The target was the addiction module toxin RelE from Flavobacteriales.

Target sequence: MATREIKWTYRAIKDKMAIYEYWIHKNKSISYPKKLESLFNEVMNLTAIFPEAGMQTEFDGIRIRVVRHFQLVYRITDSTIEVLTVWDSRQNPKKLKIK

Starting nanobody, numbered sequentially along the chain: EVQLVESGGGLVQPGGSLRLSCAASGRTVSSNLMAWYRQAPGKGRELVAGITAGGFTGYADSVKGRFTISRDNAKNTLYLQMNSLRPEDTAVYYCVAFRFSTRGGITRLDDDNIYWGQGTLVTVSS

Backbone model:
Amino acid sequence: MATREIKWTYRAIKDKMAIYEYWIHKNKSISYPKKLESLFNEVMNLTAIFPEAGMQTEFDGIRIRVVRHFQLVYRITDSTIEVLTVWDSRQNPKKLKIK
Amino acid sequence: EVQLVESGGGLVQPGGSLRLSCAASGRTVSSNLMAWYRQAPGKGRELVAGITAGGFTGYADSVKGRFTISRDNAKNTLYLQMNSLRPEDTAVYYCVAFRFSTRGGITRLDDDNIYWGQGTLVTVSS
């Protein structure tokens, strides 16, 4: 069986690290960031076998998975699932920029 | 070594229900992405449902609303509840475990990291 590789863009990595740093400083603990990292990885592993299970967007080949209050925006290609950005779903959607 | 043993298959009439079980070795169910695949006569294997260690699920469109994947981590057992069965659900059902690996920021799945059970036959016929 063929599955897709999971790749995180530089922007997506920066986004999740910023989220982790915020919560480390706020809670003075790595507990929540460790949980988030696990959840992000789990949902993207499922997406590798179910690439079209995420919510559709207006952009072809770009879908969204929701983890807690965060949206993982990803692109589907023939060989990859590429996470483009991580967005806090409680923020105004007009600030979300996909490049 | 990963061992997966399916059970619960059988003959059932259209509209009926079956519950499949997959007994797994070690901590396979609690630690991995698990899935049910099926293979109908003369067709390729197709993904039916998946569940992550943390409880995220996914379903093929053909079974959404009728099938439910679940697990019992204490028993290291994966389940598939199949309701409203149809003749087209007739297939050998396989329990599958995936062990993803990450290297250099890329997560991938090699064939050596996909573990299949032997299958259990489900026949839906009047």

Every structure and every effect on binding described here was computed, not measured, and each verdict reflects how a predicted interface was rated.

The first trial was Gly54Leu, in the binder's CDR2, where the glycine backbone hydrogen-bonded to target Glu42. The variant ranked lower than the starting design, which remained the parent. Leucine kept that bond and lay against target Ser38, Leu39 and Glu42, while binder Ala53 gained its own backbone bond to Glu42. These added contacts did not explain the drop, though a bulky side chain may have strained the loop.

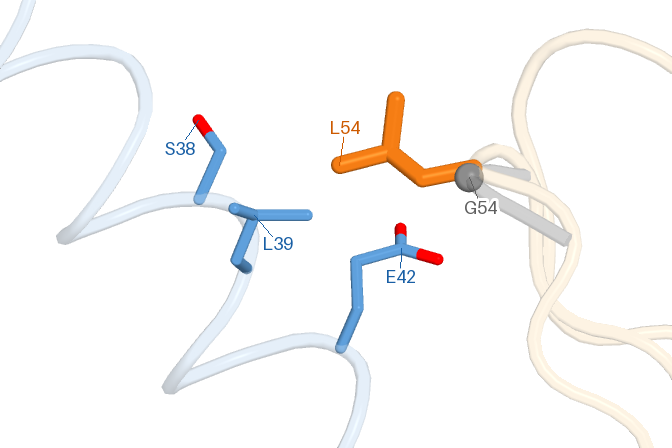
Gly54Leu beside target Ser38, Leu39 and Glu42, with the old residue in gray, the new one in orange and the target's residues in blue. Here and below, any dashes link polar atoms that lie close in one sampled model; the discussion ignores those that don't recur across predictions.

Phe100Tyr added a hydroxyl to a CDR3 ring that rested on Asn45 and Ala48 of the target helix. This edit was predicted to be damaging. Tyrosine still lay on Asn45 and hydrogen-bonded to its backbone, but left Ala48. Possibly the new bond did not repay the cost of fitting a longer side chain and stripping water from its hydroxyl.

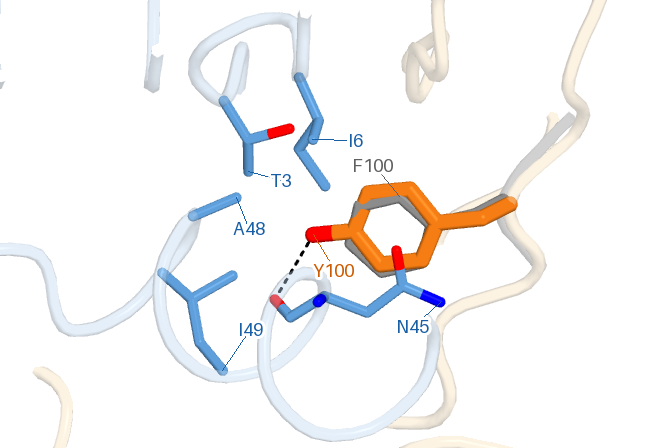
Phe100Tyr among target Ile6, Asn45, Ala48 and Ile49.

In CDR1, Ala35Met lengthened a side chain that only grazed target Ile49. The design ranked far lower, and the binder could no longer be placed on the target with confidence. That left no contacts to interpret, but a long, unbranched methionine might have reached into space needed by the target or by neighbouring binder residues.

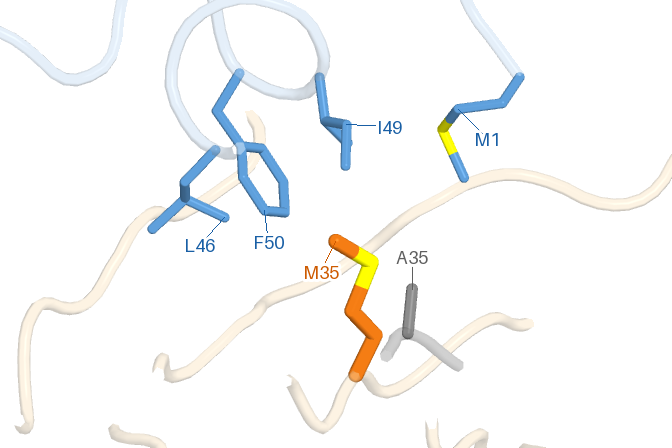
Ala35Met with target Met1, Leu46, Ile49 and Phe50.

Gly58Asp put an acidic side chain at a CDR2 position that had only brushed target Leu46 and Phe50. It was predicted to be advantageous, and this design became the parent. Aspartate packed against both residues and formed a salt bridge with Arg65 on a target strand, while binder Phe100 picked up target Ile6. The likely benefit was that a short side chain filled unused space and brought a polar partner to the arginine.

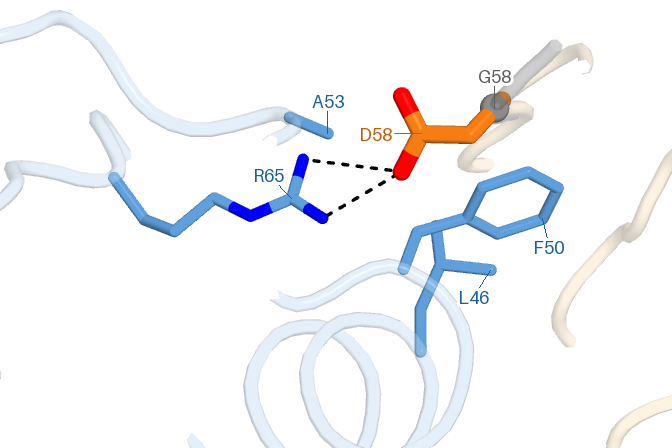
Gly58Asp with target Leu46, Phe50, Ala53 and Arg65.

Next came Gly54Ala + Ile114Thr. The glycine made its backbone bond to target Glu42, and the isoleucine, in CDR3, leaned on target Met1. The pair ranked higher, and both edits were carried forward in the new parent. Ala54 preserved the bond, whereas Thr114 had no consistent partner. Binder Phe56 also lost a contact with target Glu42, and binder Phe100 let go of target Ile6. Nothing in these contacts accounted for the gain. Alanine may have steadied the loop without leucine's bulk, but the credit could not be assigned to either edit.

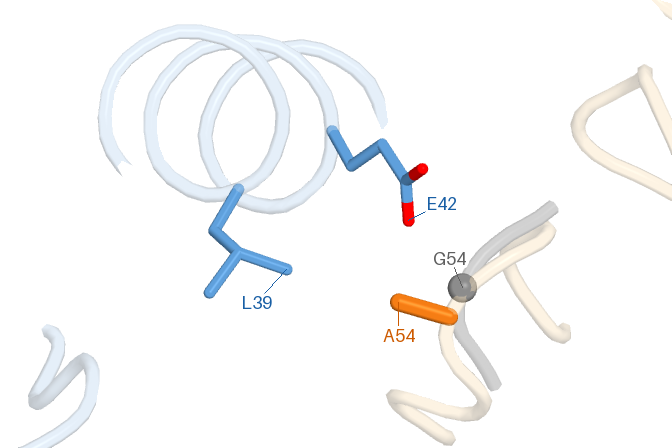
Gly54Ala next to target Leu39 and Glu42.

Asn32Leu + Ala53Ser changed a CDR1 residue with no persistent target contact and a CDR2 residue at the fringe of target Glu42. The combination was predicted to be tolerated, and the parent was kept. Leu32 remained out of contact and Ser53 stayed marginal, although binder Phe100 regained target Ile6. Both side chains were probably too peripheral in this pose to matter much.

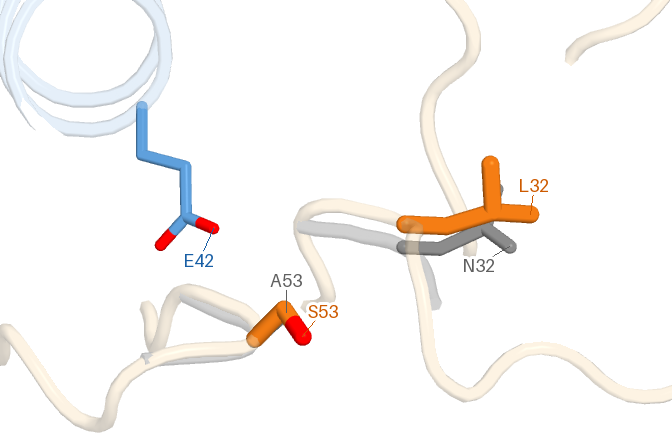
Asn32Leu + Ala53Ser, shown with target Glu42.

Ala53Ser + Asp58Gly paired the same serine near target Glu42 with removal of the aspartate, which touched target Leu46, Phe50 and Ala53 and bridged to Arg65. This variant ranked lower. The binder shifted on the target, so that Ser53 hydrogen-bonded to target Glu21, Gly58 lay loosely by target Ile13 and Met17, and binder Phe100 left target Ala48. Since the serine had been tolerated in the previous trial, the loss of Asp58 was the likelier cause, suggesting that this side chain helped fix the binder's orientation.

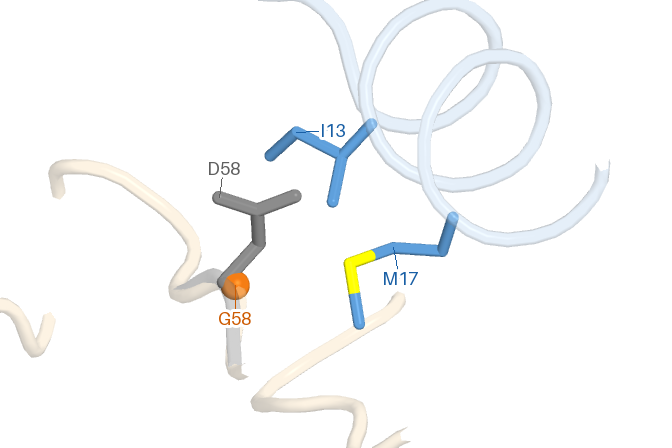
Asp58Gly with target Ile13 and Met17, the parent superposed on the variant's pose.

Thr52Lys + Ala53Tyr enlarged adjacent CDR2 residues. The threonine hydrogen-bonded to target Glu42 and sat against both it and Leu46, while the alanine scarcely reached Glu42. Together the edits were predicted to be severely damaging, and no reliable complex emerged. Lysine could in principle pair with the glutamate, but there may have been too little room for these larger residues so close to the helix.

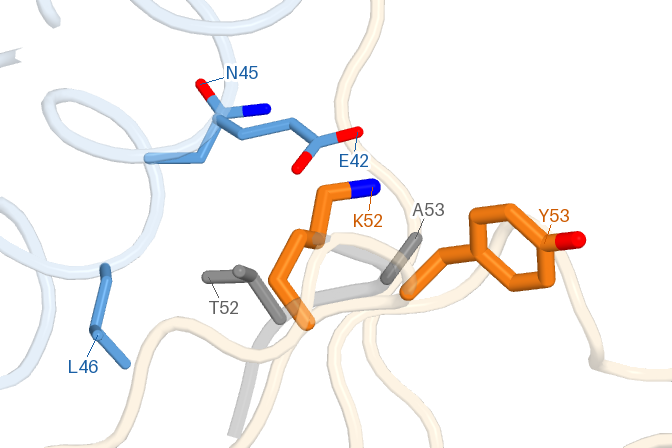
Thr52Lys + Ala53Tyr alongside target Glu42, Asn45 and Leu46.

Asp58Asn + Ile106Thr neutralised the partner of target Arg65 and shortened a CDR3 residue lying across target Glu5 and Lys7. The result ranked about level with the parent and was not adopted. Asn58 retained the aspartate's packing and hydrogen-bonded to Arg65, and Thr106 still covered both strand residues. Binder Phe100 traded target Ala48 for Ile6. Shape and hydrogen bonding at binder position 58 therefore seemed sufficient, even without a formal charge.

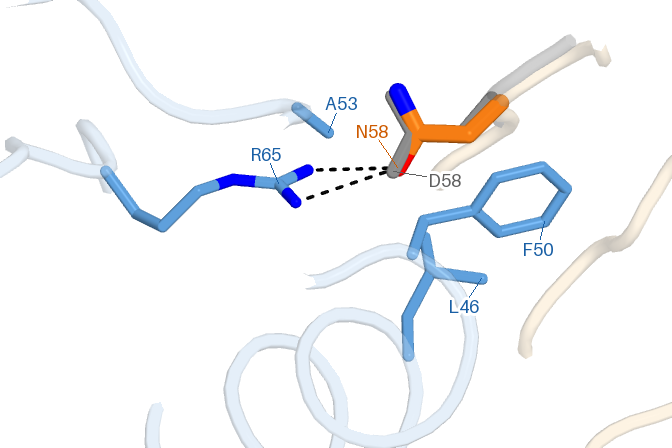
Asp58Asn with target Leu46, Phe50, Ala53 and Arg65.

In Phe56Lys + Ile106Gln, the first edit replaced a CDR2 ring seated on target Leu39, Val43 and Val67, and the second replaced the isoleucine over target Glu5 and Lys7. The design ranked much lower. Lys56 abandoned the hydrophobic patch for target Leu46 and brought its positive charge close to Arg65, while Gln106 kept only Lys7. Lost nonpolar burial and charge repulsion were plausible causes, though the glutamine could have contributed.

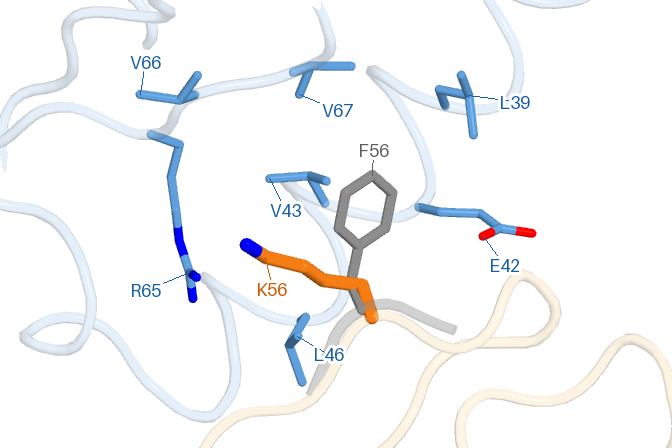
Phe56Lys amid target Leu39, Val43, Leu46, Arg65 and Val67.

Thr52Trp + Leu109Gly exchanged the threonine on target Glu42 and Leu46 for an indole and removed a CDR3 side chain that lightly touched target Thr3. This pair was predicted to be highly damaging, with no trustworthy placement of the binder. Crowding at binder position 52 was again a reasonable suspicion, but glycine might also have loosened CDR3.

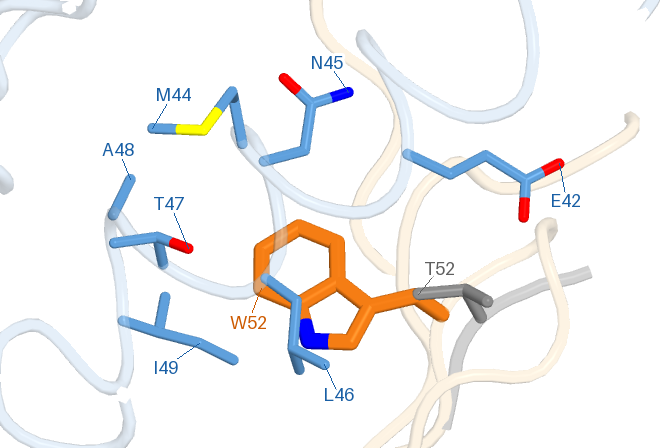
Thr52Trp near target Glu42, Asn45, Leu46 and Ile49, the variant superposed on the parent's pose.

Phe56Leu + Thr107Met altered the ring on target Leu39, Val43 and Val67, along with a CDR3 threonine that packed against target Ile6 and bonded to it backbone to backbone. The variant ranked lower than the parent. Leu56 reached only Val43, and binder Asp58 lost target Ala53. Met107 kept the threonine's interactions and added target Asn41. The losses pointed toward binder position 56, where leucine was apparently hydrophobic enough but too small to span the patch.

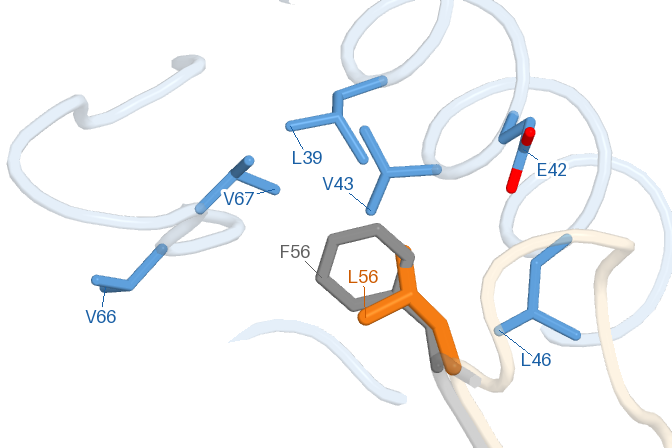
Phe56Leu facing target Leu39, Val43 and Val67.

Gly50Phe + Ala54Asn stayed within CDR2, where the glycine skimmed target Leu46 and Phe50 and the alanine backbone bonded to target Glu42. It ranked far lower, and the pose was too uncertain to read. The binder's glycine may have allowed the two surfaces a close approach that a ring would block, although an effect of the asparagine could not be excluded.

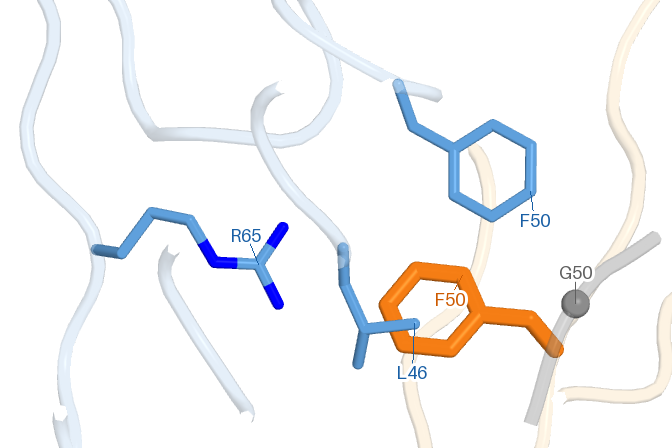
The binder's Gly50Phe with target Leu46, Phe50 and Arg65.

Ala53Asn + Phe100His changed the alanine at the edge of target Glu42 and the ring on target Asn45 and Ala48. These edits were predicted to be tolerated, leaving the parent in place. Asn53 hardly engaged Glu42, and His100 held only Asn45. The Ala48 contact thus looked dispensable, which suggested that tyrosine's earlier difficulty lay in its extra length or its hydroxyl.

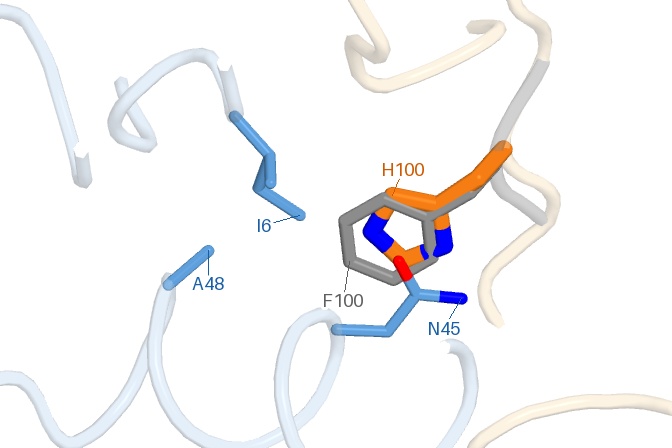
Phe100His beside target Ile6, Asn45 and Ala48.

Asp58Asn + Gly105Pro again put an amide opposite target Arg65, now with proline replacing a CDR3 glycine that passed lightly over target Ile6, Lys7 and Trp8. The ranking was essentially unchanged, and neither edit was kept. Asn58 packed and hydrogen-bonded as before. Pro105 gained a main-chain bond to the backbone of Trp8, but binder Ile106 lost target Lys7 and binder Phe100 lost target Ala48. Gains and losses may simply have cancelled.

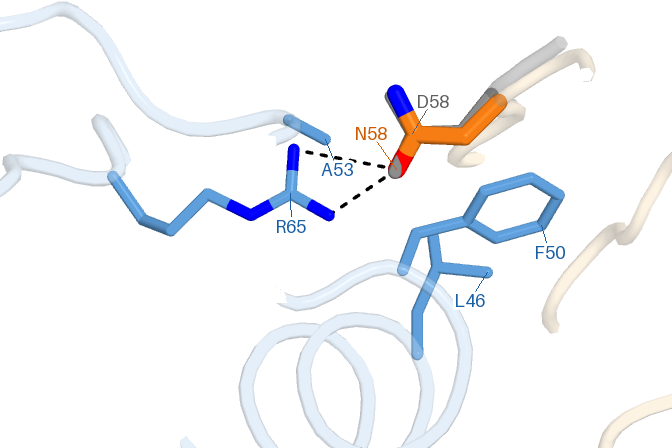
Asp58Asn shown against target Leu46, Phe50, Ala53 and Arg65.

Ala35Ile placed a branched side chain at the CDR1 site just within reach of target Ile49. It was predicted to be tolerated, without displacing the parent. Isoleucine made only glancing contact with target Ile49 and Phe50, but the packing around it changed. Binder Leu33 lost target Asn45 and Ile49, binder Phe100 gained target Ile6 and Ile49, and binder Phe56 gained target Glu42. The interface could apparently adjust to compact bulk here more readily than to methionine's length.

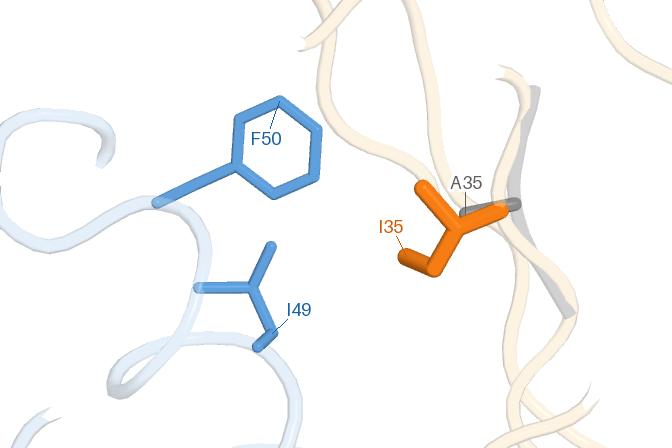
Ala35Ile near target Ile49 and Phe50.

Leu33Gln + Gly50Met made a polar residue of the CDR1 leucine on target Asn45, Leu46 and Ile49, and added a side chain to the glycine beside target Leu46 and Phe50. The combination was predicted to be strongly damaging and gave no dependable binding geometry. Burying an amide against nonpolar residues, crowding binder position 50, or both could have been responsible.

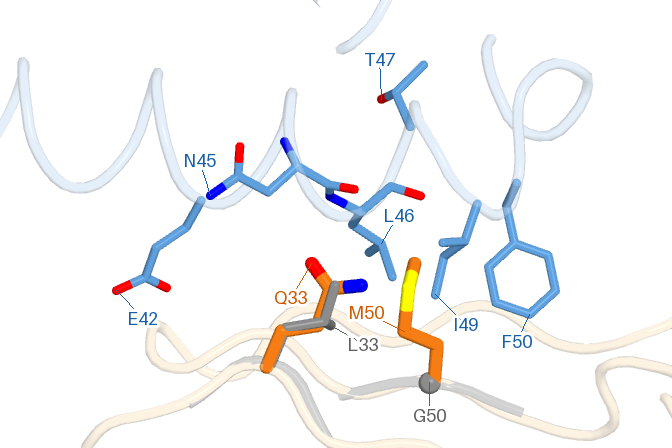
Leu33Gln + Gly50Met with target Asn45, Leu46, Ile49 and Phe50, the variant overlaid on the parent's pose.

Phe98Tyr added a hydroxyl to a CDR3 ring resting on target Ile49. The variant ranked about the same as the parent, which was retained. Tyrosine preserved the contact, so the ring presumably did the work, with the hydroxyl neither helping nor interfering.

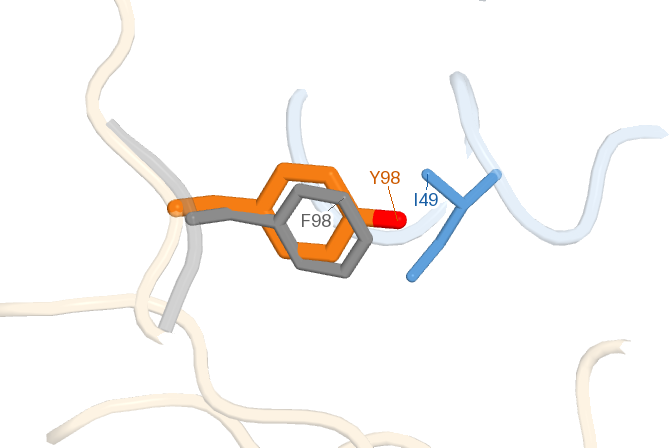
Phe98Tyr next to target Ile49.

The best design overall was the parent established in the fifth trial, carrying Gly54Ala + Gly58Asp + Ile114Thr. It ranked far higher than the starting nanobody, and its interface was predicted with confidence.

Final sequence: EVQLVESGGGLVQPGGSLRLSCAASGRTVSSNLMAWYRQAPGKGRELVAGITAAGFTDYADSVKGRFTISRDNAKNTLYLQMNSLRPEDTAVYYCVAFRFSTRGGITRLDDDNTYWGQGTLVTVSS

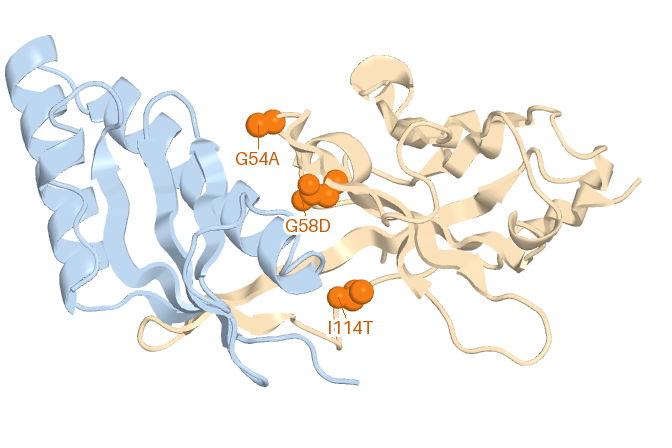
The whole final complex, with the target in pale blue, the binder in pale orange and the side chains that differ from the start as orange spheres.

The predictions favored a binder that covered the nonpolar face of the target helix and met the charged residues at its edges. Binder Leu33, Leu47 and Phe98 gathered around target Ile49, with tyrosine an acceptable alternative at 98. Binder Phe56 spanned target Leu39, Val43 and Val67, a patch that appeared to need a broad hydrophobic ring. The clearest single gain came at binder position 58, where a short polar side chain, aspartate or equally asparagine, could pack on target Leu46 and Phe50 while engaging Arg65. Small residues seemed to suit the approach to target Glu42, with binder Thr52 and the backbone of Ala54 supplying hydrogen bonds. In CDR3, position 100 accepted phenylalanine or histidine, and residues 106 to 108 followed the target's N-terminal strand, with Thr107 bonded to the backbone of target Ile6 and Arg108 paired with target Glu5.

The predictions disfavored methionine at binder position 35, leucine at 54 and tyrosine at 100, each tested alone. On the less certain evidence of paired edits, they also argued against large residues at 50 or 52, glutamine at 33, lysine or leucine at 56, and a return to glycine at 58. Overall, they favored keeping the hydrophobic contacts intact and adding only compact side chains where CDR2 lay close to the target.